# Reading a Binder for the Nocardia Acetoin Dehydrogenase E2 Subunit, Edit by Edit

Let's open with the chemical problem. Our target is the dihydrolipoyllysine-residue acetyltransferase, the E2 subunit of acetoin dehydrogenase, from Nocardia otitidiscaviarum. The site mixes several surfaces: a strand near the start of the chain with backbone groups free to pair, greasy patches beside it, and several positively charged side chains. A binder has to cover the grease, satisfy the backbone and answer the charge, all at once.

One caution before we begin: the structures here are models, and the outcomes are computed rankings, not measured affinities.

Target sequence: MTLRTRAVCPRGATLIISEVGPAHGRPVLLSPPLDIGLRALQPVMEGLASRGYRVFAGDHRGQGTNAVKRGHLDITLTGMTADAMSVIDGLGLRKPHVVGQGLGGLVALALAAWRPDLIASATAIAASAEADDHRETSASILDDLRGCRLPVLALSGAGERPTPHHISGAAVAAVPGGRQVTNVALGQLDVLIEHLEEQFAIADHASGDATDG

Starting binder, a 63-residue minibinder: MNRIEYVQLGKYEARATLDPDGNVLSVEIMEDIPVSEYWENYDEISREFADAVEEFQREKARQ

Folding the sequences together gives this model.
């Protein structure tokens, strides 16, 4: 399995994007959590690629390999979402499925809320603001999702404790296109990929208006 | 219309996509990298490529 390295350059920034999978595969964009970053999603990237998806992922602006040269940067959830939009546009991705973990889950939900025209579906894995700085924007994203008809999915693991930063899967499930699955064995790659592919299938059938008999 | 430029960025041959105003929209390393090698050298590869792309952007801004 081989990987292509790309960069997207929104207004003077340079965002490094990793791409794996067949060149004509169904596009999937992954958005990572803050702490571990892109490496948290390495197994998901390779797993989806082995299933024939064309998978794109990169660290957020100011994180990991996308760190800025200067010692300070205002990093906002709105800005990270704008970066994701620039990746979709700059790489010519046509309605990718978007999957995010932690804060990247909020980026996925924000894309569904603010630009449903750009993506086919959003999946949020253990979605969390991860810091107080992102809590207000997180609430705005959930408000803006209320009318969302795009397939959106929240996945959560067993034994998660409520925190001010966690995003309720029930709030996601309450929107018209929304669903949740709780008590998922998120550490088992095959289980996680099965849920992701089910979501992709739901979204692709809805987009085509196909009805199975 | 967007255009394609083939350019040497550090040790990498790359394909850049530019908009009609000459802004760099995206850049792709032409060589595929085995995933095990990529993850083993992730920080170095990504940093080297990002630095080279930033220099390329500065050169285009001066034109």
């Amino acid at each position: 399995m081989t990987l292509r390295t790309r960069a997207v350059c929104p207004r003077g920034a340079t965002l490094i994007i990793s791409e794996v999978g067949p060149a004509h595969g169904r596009p999937v964009l992954l958005s990572p959590p803050l702490d571990i970053g892109l490496r948290a999603l390495q197994p998901v990237m390779e797993g989806l690629a082995s299933r024939g998806y064309r998978v794109f992922a990169g660290d957020h602006r100011g994180q990991g390999t996308n760190a800025v040269k200067r010692g300070h940067l205002d990093i906002t959830l709105t800005g990270m979402t704008a970066d994701a939009m620039s990746v979709i546009d700059g790489l010519g991705l046509r309605k990718p499925h978007v999957v995010g973990q932690g804060l990247g889950g909020l980026v996925a939900l924000a894309l569904a809320a603010w630009r449903p025209d750009l993506i086919a579906s959003a999946t949020a894995i253990a979605a969390s603001a991860e810091a107080d700085d992102h809590r207000e924007t997180s609430a705005s994203i959930l408000d803006d999702l209320r009318g969302c008809r795009l397939p959106v999915l929240a996945l959560s693991g067993a034994g998660e404790r409520p925190t001010p930063h966690h995003i309720s899967g029930a709030a996601v499930a309450a929107v018209p296109g929304g669903r949740q699955v709780t008590n998922v064995a998120l550490g088992q790659l095959d289980v996680l990929i099965e849920h992701l592919e089910e979501q992709f299938a739901i979204a692709d059938h809805a987009s085509g208006d196909a009805t199975d008999g | 219309m967007n255009r394609i430029e083939y350019v040497q960025l550090g040790k990498y041959e790359a394909r850049a996509t530019l908009d009609p105003d000459g802004n760099v929209l995206s850049v792709e390393i032409m060589e595929d990298i085995p995933v095990s090698e990529y993850w083993e050298n992730y920080d170095e590869i990504s940093r080297e490529f990002a630095d080279a792309v930033e220099e390329f952007q500065r050169e285009k801004a001066r034109q």

The starting binder engages in two ways. Its third strand, around Leu25 to Ile29, pairs backbone to backbone with the target's Thr5, Ala7 and Cys9. Its first helix, from Val35 to Gln57, lies across target residues including Leu38, Ile16 and Thr14. Each design below is compared with the baseline, meaning the best design so far.

## 1. Gln57Glu

We start near the far end of the binder's helix, with Gln57Glu. Binding with this edit is predicted to hold, at about the baseline's level, and the baseline stays as it is.

In the baseline, the binder's Gln57 rests against the target's Cys9 and hydrogen-bonds to the target's Thr14. Glu57 keeps both contacts in the model. The two side chains are nearly the same size and both can hydrogen-bond, which probably explains why the added negative charge changes so little.

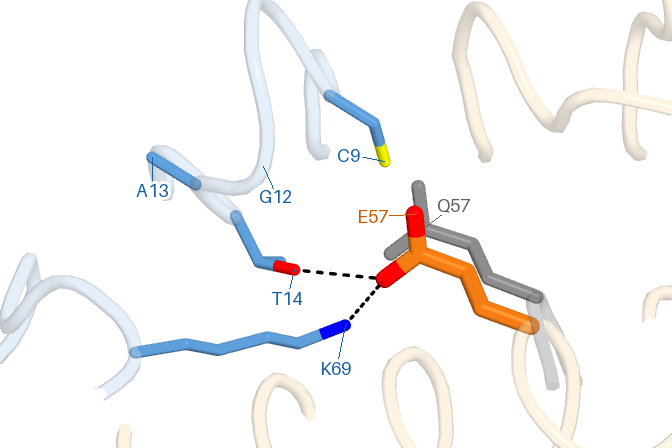
Close-up of Gln57Glu, old side chain in gray and new one in orange, with the target's Cys9, Gly12, Ala13, Thr14 and Lys69 in blue. These views use one predicted model apiece and draw its polar contacts as dashes; the discussion ignores those that don't recur across predictions.

## 2. Trp39Gly

Now the start of the helix, and Trp39Gly. My guess, following the prediction, is that this edit weakens binding severely. The design is set aside.

The binder's Trp39 lies against the target's Leu38, Gln42 and Met45, hydrogen-bonds to Glu46, and has its backbone hydrogen-bonded to Arg39. Gly39 keeps none of this. Nearby, the binder's Val35 loses Glu46 and Tyr38 loses Ser18, though Tyr42 picks up Leu3 and Ser18. The likely reason is simple: glycine has no side chain with which to replace a large aromatic surface.

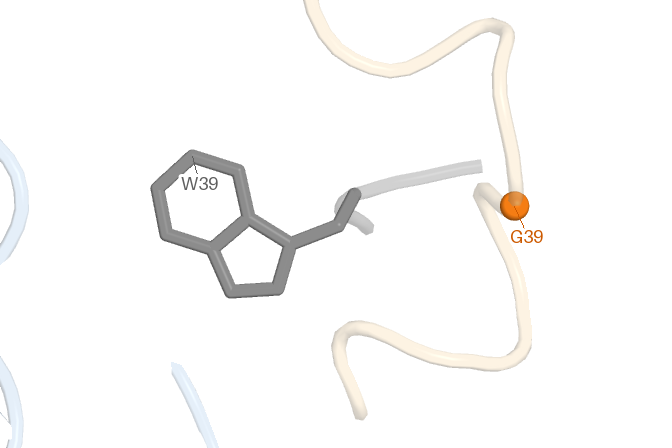
Trp39Gly, with the old binder laid onto the new pose; no target residue is close enough to be drawn.

## 3. Ser26Thr

We move to the binder's third strand for Ser26Thr. In this variant, recognition of the target is predicted to be better, a plain gain, so Thr26 joins the baseline.

Ser26 hydrogen-bonds to the backbone of the target's Gly90. In the new model that bond is gone, and Thr26 instead lies against the target's Val8 and Gly90. Threonine carries one more methyl group than serine, and I infer that this extra nonpolar contact outweighs the lost hydrogen bond.

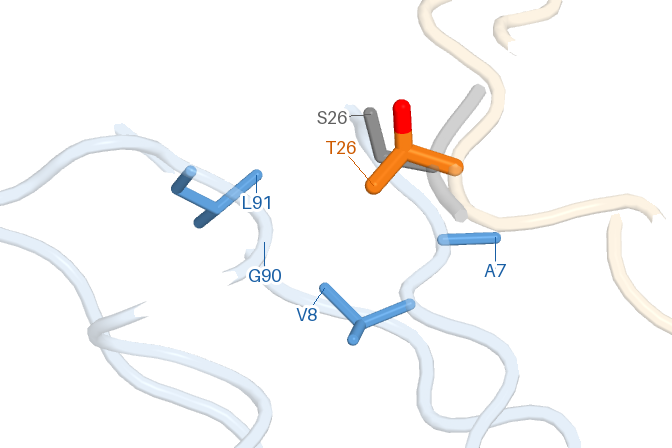
Close-up of Ser26Thr, with the target's Ala7, Val8, Gly90 and Leu91.

## 4. Arg15Ile

Next is Arg15Ile, on the binder's second strand. The effect on target engagement is predicted to be comparable to the baseline, which carries on with Arg15.

Arg15 makes no lasting contact with the target, and neither does Ile15. This is a large chemical change, from a charged side chain to a greasy one, but it happens away from the working interface. That distance is probably why the prediction hardly responds.

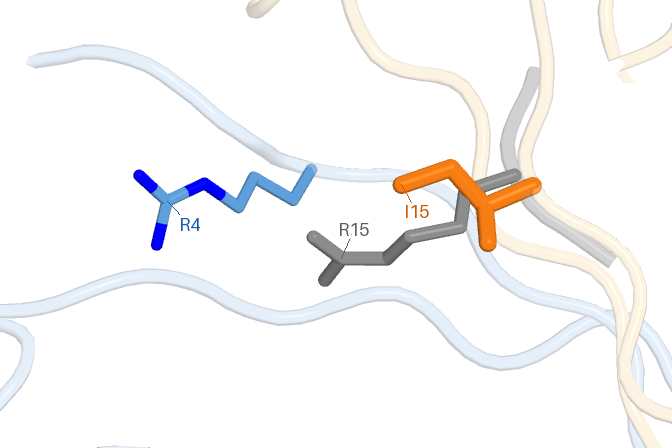
Close-up of Arg15Ile, with the target's Arg4.

## 5. Glu54Gln

Back on the helix, toward its far end, the edit is Glu54Gln. It seems, from the prediction, that this design binds about as strongly as the baseline, and Glu54 stays.

In the current baseline model, the binder's Glu54 only grazes the target's Thr14 and Lys69. Gln54 settles against Thr14 and gives up the negative charge. Since Glu54 is making little of that charge here, losing it plausibly costs little, even with a positive lysine close by.

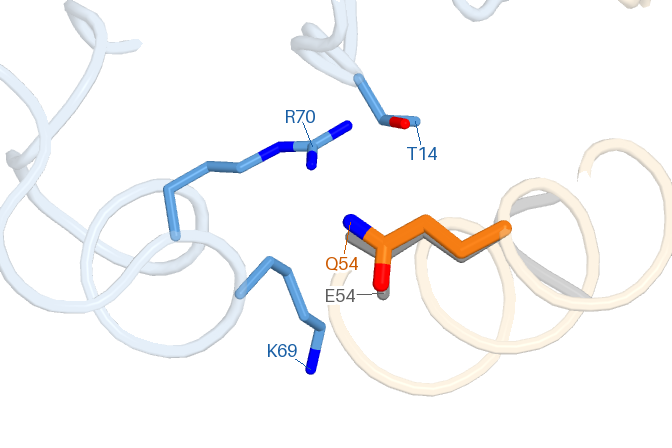
Close-up of Glu54Gln, with the target's Thr14, Lys69 and Arg70.

## 6. Tyr38Asp

Now Tyr38Asp, one position before that tryptophan on the helix. Binding of this binder to the target, given the edit, is predicted to drop, and the baseline keeps Tyr38.

The binder's Tyr38 lies against the target's Leu3 and Ser18 and hydrogen-bonds to Ser18. Asp38 holds on to none of these contacts, and the neighboring Tyr42 loses its hydrogen bond to the target's Asp59. A small, charged side chain is a poor stand-in for an aromatic ring beside a leucine, which is my likely reason for the loss.

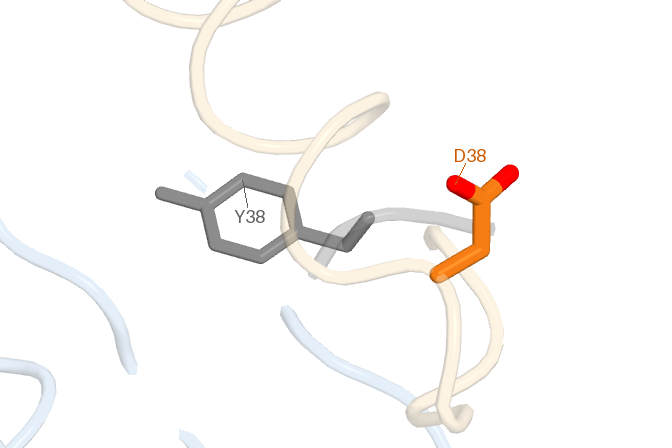
Tyr38Asp, with the old binder laid onto the new pose; no target residue is close enough to be drawn.

## 7. Arg47Ala

Further along the helix comes Arg47Ala. Binding with this edit is predicted to hold, and the baseline is unchanged.

Arg47 has no lasting contact with the target, so there is little to lose. In the new model, the backbone of Ala47 hydrogen-bonds to the target's Arg70, and the binder's Glu54 forms a salt bridge with that same arginine. Asp43 now touches the target's Thr65, while Ser46 lets go of it. These gains look useful on paper, yet the ranking doesn't move, and the contacts don't tell us why.

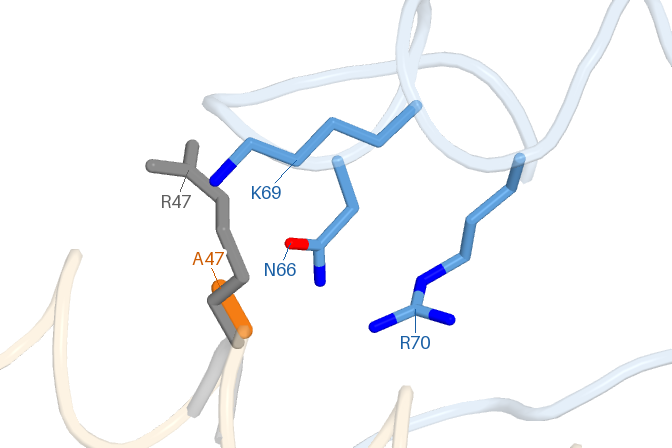
Close-up of Arg47Ala, with the target's Asn66, Lys69 and Arg70.

## 8. Tyr38Phe

We return to position 38 with a gentler edit, Tyr38Phe. My guess, again from the prediction, is that it leaves binding unchanged. Tyr38 remains in the baseline.

Phe38 still lies against the target's Leu3 and Ser18; what goes is the hydrogen bond to Ser18. Elsewhere, the binder's Trp39 gains contact with Arg39, while Thr26 loses Val8 and Asp32 loses Thr2. Set beside Tyr38Asp, this suggests that the aromatic ring matters more here than the hydroxyl.

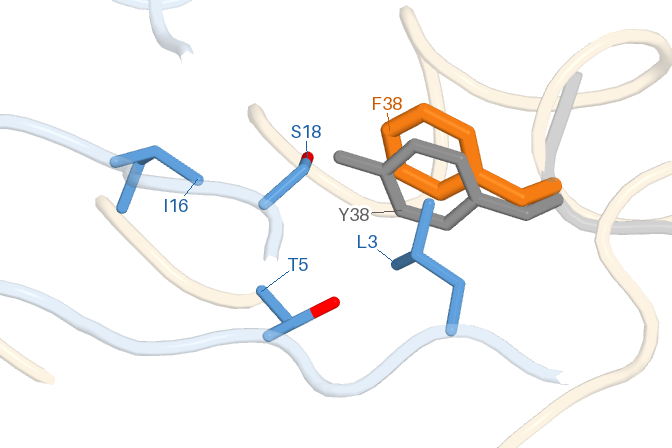
Close-up of Tyr38Phe, with the target's Leu3, Thr5, Ile16 and Ser18.

## 9. Glu54Lys

At position 54 again, we reverse the charge with Glu54Lys. In this variant, recognition of the target is predicted to be intact, level with the baseline, which keeps Glu54.

Lys54 rests against the target's Thr14, much as Gln54 did, and the binder's Thr26 loses its contact with Val8. We might expect a penalty for placing a lysine near the target's Lys69 and Arg70, but none shows in the ranking. Perhaps the long, flexible side chain can keep its charge out of the way.

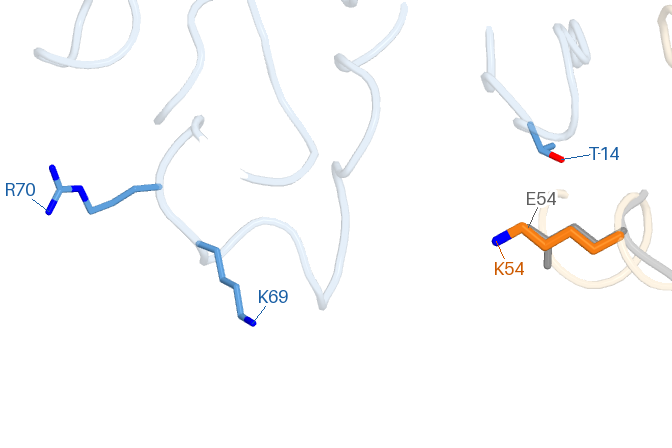
Close-up of Glu54Lys, with the target's Thr14, Lys69 and Arg70.

## 10. Ile33Asn

In the loop between strand and helix, the edit is Ile33Asn. Its effect on target engagement is predicted to be comparable to the baseline, so Ile33 stays.

The binder's Ile33 meets the target's Leu3 through a backbone-to-backbone hydrogen bond, and Asn33 keeps that bond. Trp39 also gains a contact with Leu3. Because the recorded contact at this position belongs to the backbone, it makes sense that the prediction tolerates a switch from a greasy side chain to a polar one.

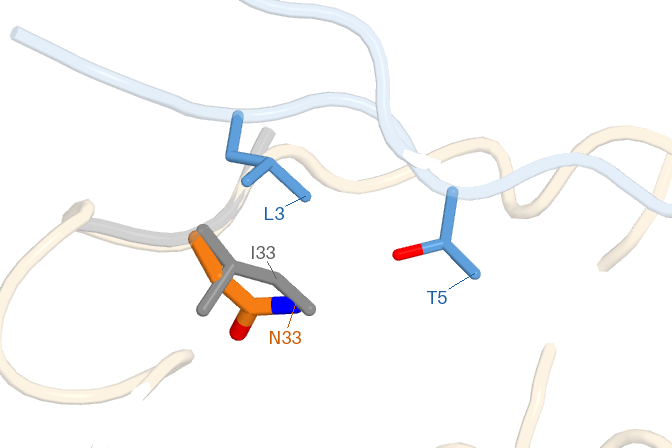
Close-up of Ile33Asn, with the target's Leu3 and Thr5.

## 11. Glu54Asp

Position 54 once more, now with Glu54Asp. It seems that this design binds the target more strongly than the baseline; the predicted gain is plain, and Asp54 is carried forward.

Where Glu54 only grazes Thr14 and Lys69, Asp54 hydrogen-bonds to Thr14 and forms a salt bridge with Lys69. The binder's Gln57 also gains a hydrogen bond to the backbone of the target's Ala13. Glutamate has the same charge, so charge alone can't be the answer. I infer that the shorter acid fits this spot better.

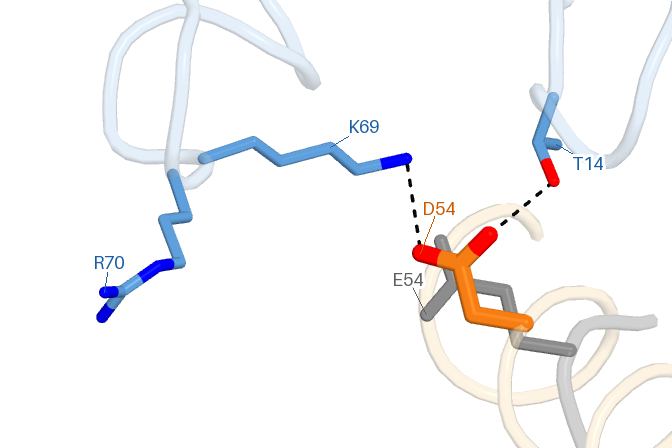
Close-up of Glu54Asp, with the target's Thr14, Lys69 and Arg70.

## 12. Arg47Lys

Arg47Lys swaps one positive side chain for another on the helix. Binding of this binder to the target, given the edit, is predicted to stay level. Arg47 stays too.

In the baseline, Arg47 makes only slight contact with the target's Thr65. Lys47 places its positive charge near the target's Lys69, which ought to be mildly unfavorable. Any cost is too small to shift the ranking, perhaps because the positive charge at this position was there already.

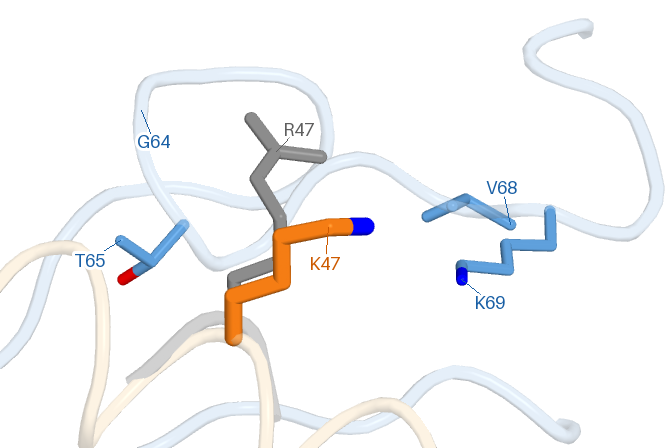
Close-up of Arg47Lys, with the target's Gly64, Thr65, Val68 and Lys69.

## 13. Val27Asp

Back to the third strand, and Val27Asp. Binding with this edit is predicted to worsen, and Val27 holds its place in the baseline.

The backbone pairing between binder residue 27 and the target's Ala7 survives. The losses appear on the helix: Phe49 leaves Arg6, Val53 leaves Ala7, and Gln57 leaves Gly12, with only Ser46 gaining Ile16. An aspartate in place of a nonpolar valine probably disturbs its surroundings, but the contacts don't show how the effect reaches the helix.

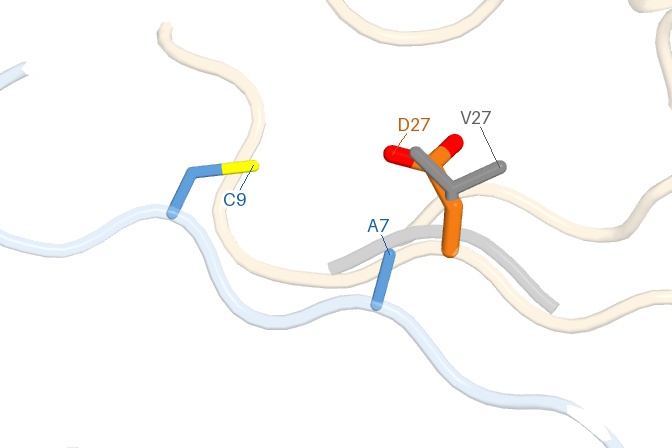
Close-up of Val27Asp, with the target's Ala7 and Cys9.

## 14. Glu28Asp

The next residue along the strand gives us Glu28Asp. My guess, in line with the prediction, is that it strengthens binding, by a plain margin. Asp28 enters the baseline.

In the baseline, Glu28 lies against the target's Arg6. Asp28 does the same and adds a salt bridge with Arg6, while the binder's Val35 gains contact with Leu3. The closer pairing of opposite charges is a likely reason. I hold it loosely, because Glu28 also formed that salt bridge in the starting model.

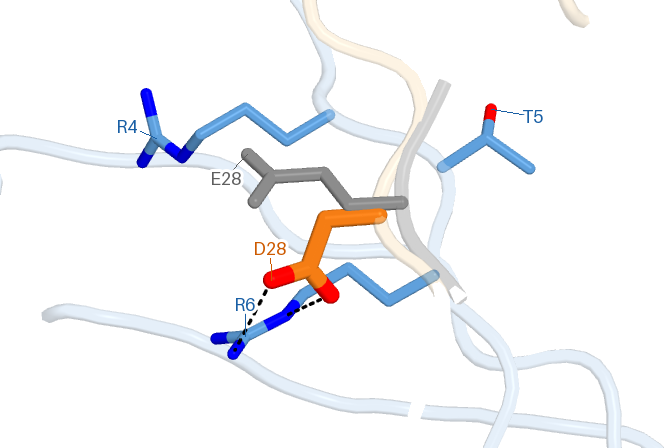
Close-up of Glu28Asp, with the target's Arg4, Thr5 and Arg6.

## 15. Thr26Ser

Here we put serine back at position 26, with Thr26Ser. In this variant, recognition of the target is predicted to be poorer, and Thr26 stays.

Thr26 lies against the target's Val8 and Gly90. Ser26 loses both, makes only a faint contact with Ala7, and doesn't recover the hydrogen bond to Gly90 seen at the start. Asp32 gains Thr2, while Val35 loses Leu3. The result mirrors the earlier Ser26Thr edit, which supports the idea that threonine's extra methyl group is useful here.

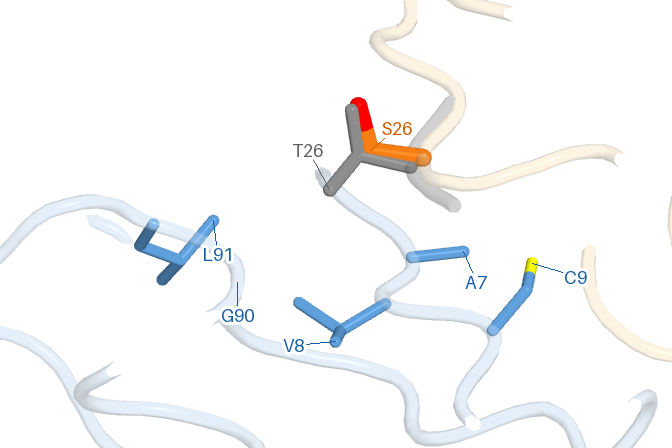
Close-up of Thr26Ser, with the target's Ala7, Val8, Cys9, Gly90 and Leu91.

## 16. Val27Gln

Position 27 again, this time with an uncharged polar side chain: Val27Gln. The effect on target engagement is predicted to be much reduced relative to the baseline, which keeps Val27.

As with aspartate, the backbone pairing to Ala7 remains. The binder's Asp32 gains Thr2, Val35 loses Leu3, and Arg58 comes near the target's Arg70, like charge facing like. Those shifts look too modest for so large a drop. What Gln27 and Asp27 share is polarity, so I infer that this position needs a nonpolar side chain.

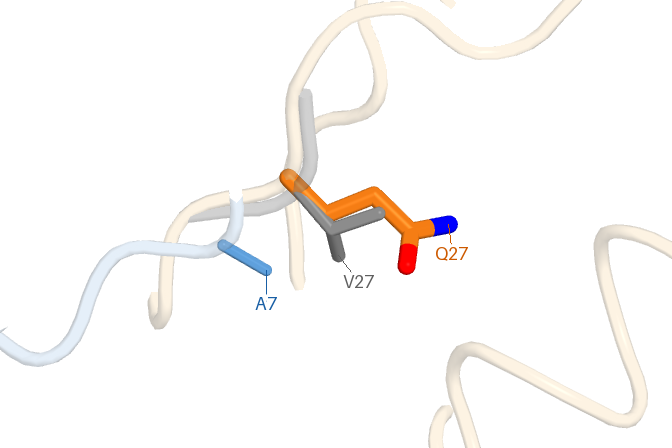
Close-up of Val27Gln, with the target's Ala7.

## 17. Tyr42Phe

On the helix, Tyr42Phe removes a single hydroxyl. It seems, by the prediction, that this design binds about as strongly as the baseline, and Tyr42 is kept.

Phe42 still lies against the target's Leu38, Arg39 and Thr65, but the hydrogen bond to Asp59 is gone. Asp32 gains Thr2 and Val35 loses Leu3. The preserved aromatic contact probably carries most of this residue's contribution, much as at position 38.

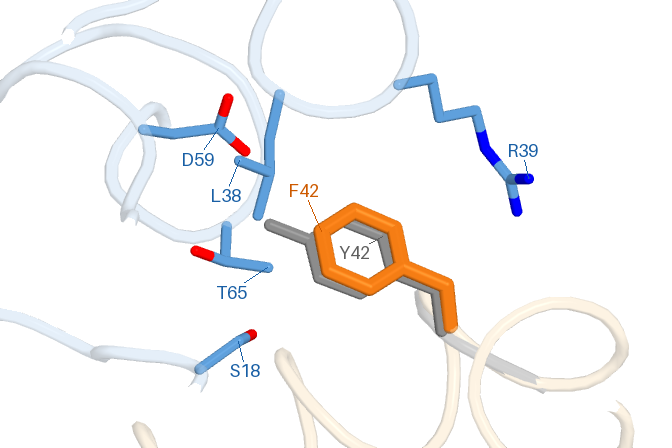
Close-up of Tyr42Phe, with the target's Ser18, Leu38, Arg39, Asp59 and Thr65.

## What this target wants

The best design overall carries Ser26Thr + Glu28Asp + Glu54Asp, and it is predicted to be far better than the starting binder.

Final binder sequence: MNRIEYVQLGKYEARATLDPDGNVLTVDIMEDIPVSEYWENYDEISREFADAVDEFQREKARQ

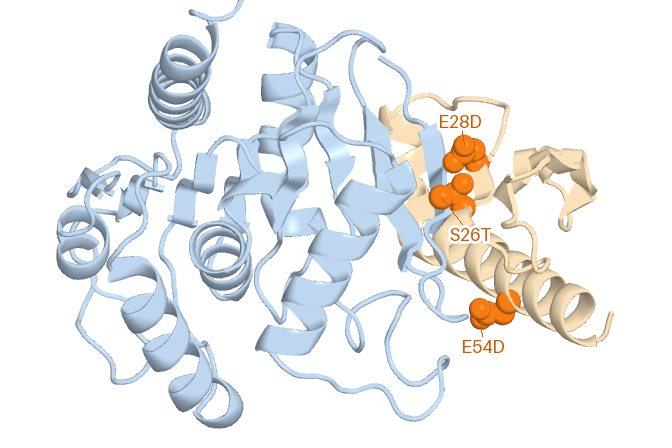
The whole final complex, target in pale blue and binder in pale orange, with the side chains that differ from the start shown as orange spheres.

So what do the predictions favor? First, aromatic side chains at the start of the binder's helix. Trp39 covers the target's Leu38, Gln42 and Met45, and cutting it to glycine is expected to be very costly. Positions 38 and 42 each tolerate phenylalanine in place of tyrosine, so their hydroxyls look dispensable; at 38, aspartate does not serve.

Second, a strand with the right side chains on it. Backbone pairing with Thr5, Ala7 and Cys9 runs through every discussion of this strand, but it isn't enough: polar replacements at Val27 keep their pairing and still rank lower. Position 26 favors threonine over serine, in both directions tested.

Third, short acids facing the target's positive charges. Asp28 pairs with Arg6. Asp54 hydrogen-bonds to Thr14 and pairs with Lys69 when first introduced, then with Arg70 in the final model, so its exact partner is uncertain. At 54, glutamate, glutamine and lysine all rank alike, which argues for fit as well as charge.

Elsewhere there is freedom. The edits tried at positions 15, 33, 47 and 57 barely matter to the predictions, and those positions could be used to tune other properties. The things to avoid are losing the tryptophan, placing an acid at 38, and putting polar side chains at 27. The helix residues Phe49, Ala50 and Val53 also touch the target, but no edit tests them here, so their importance remains an open question.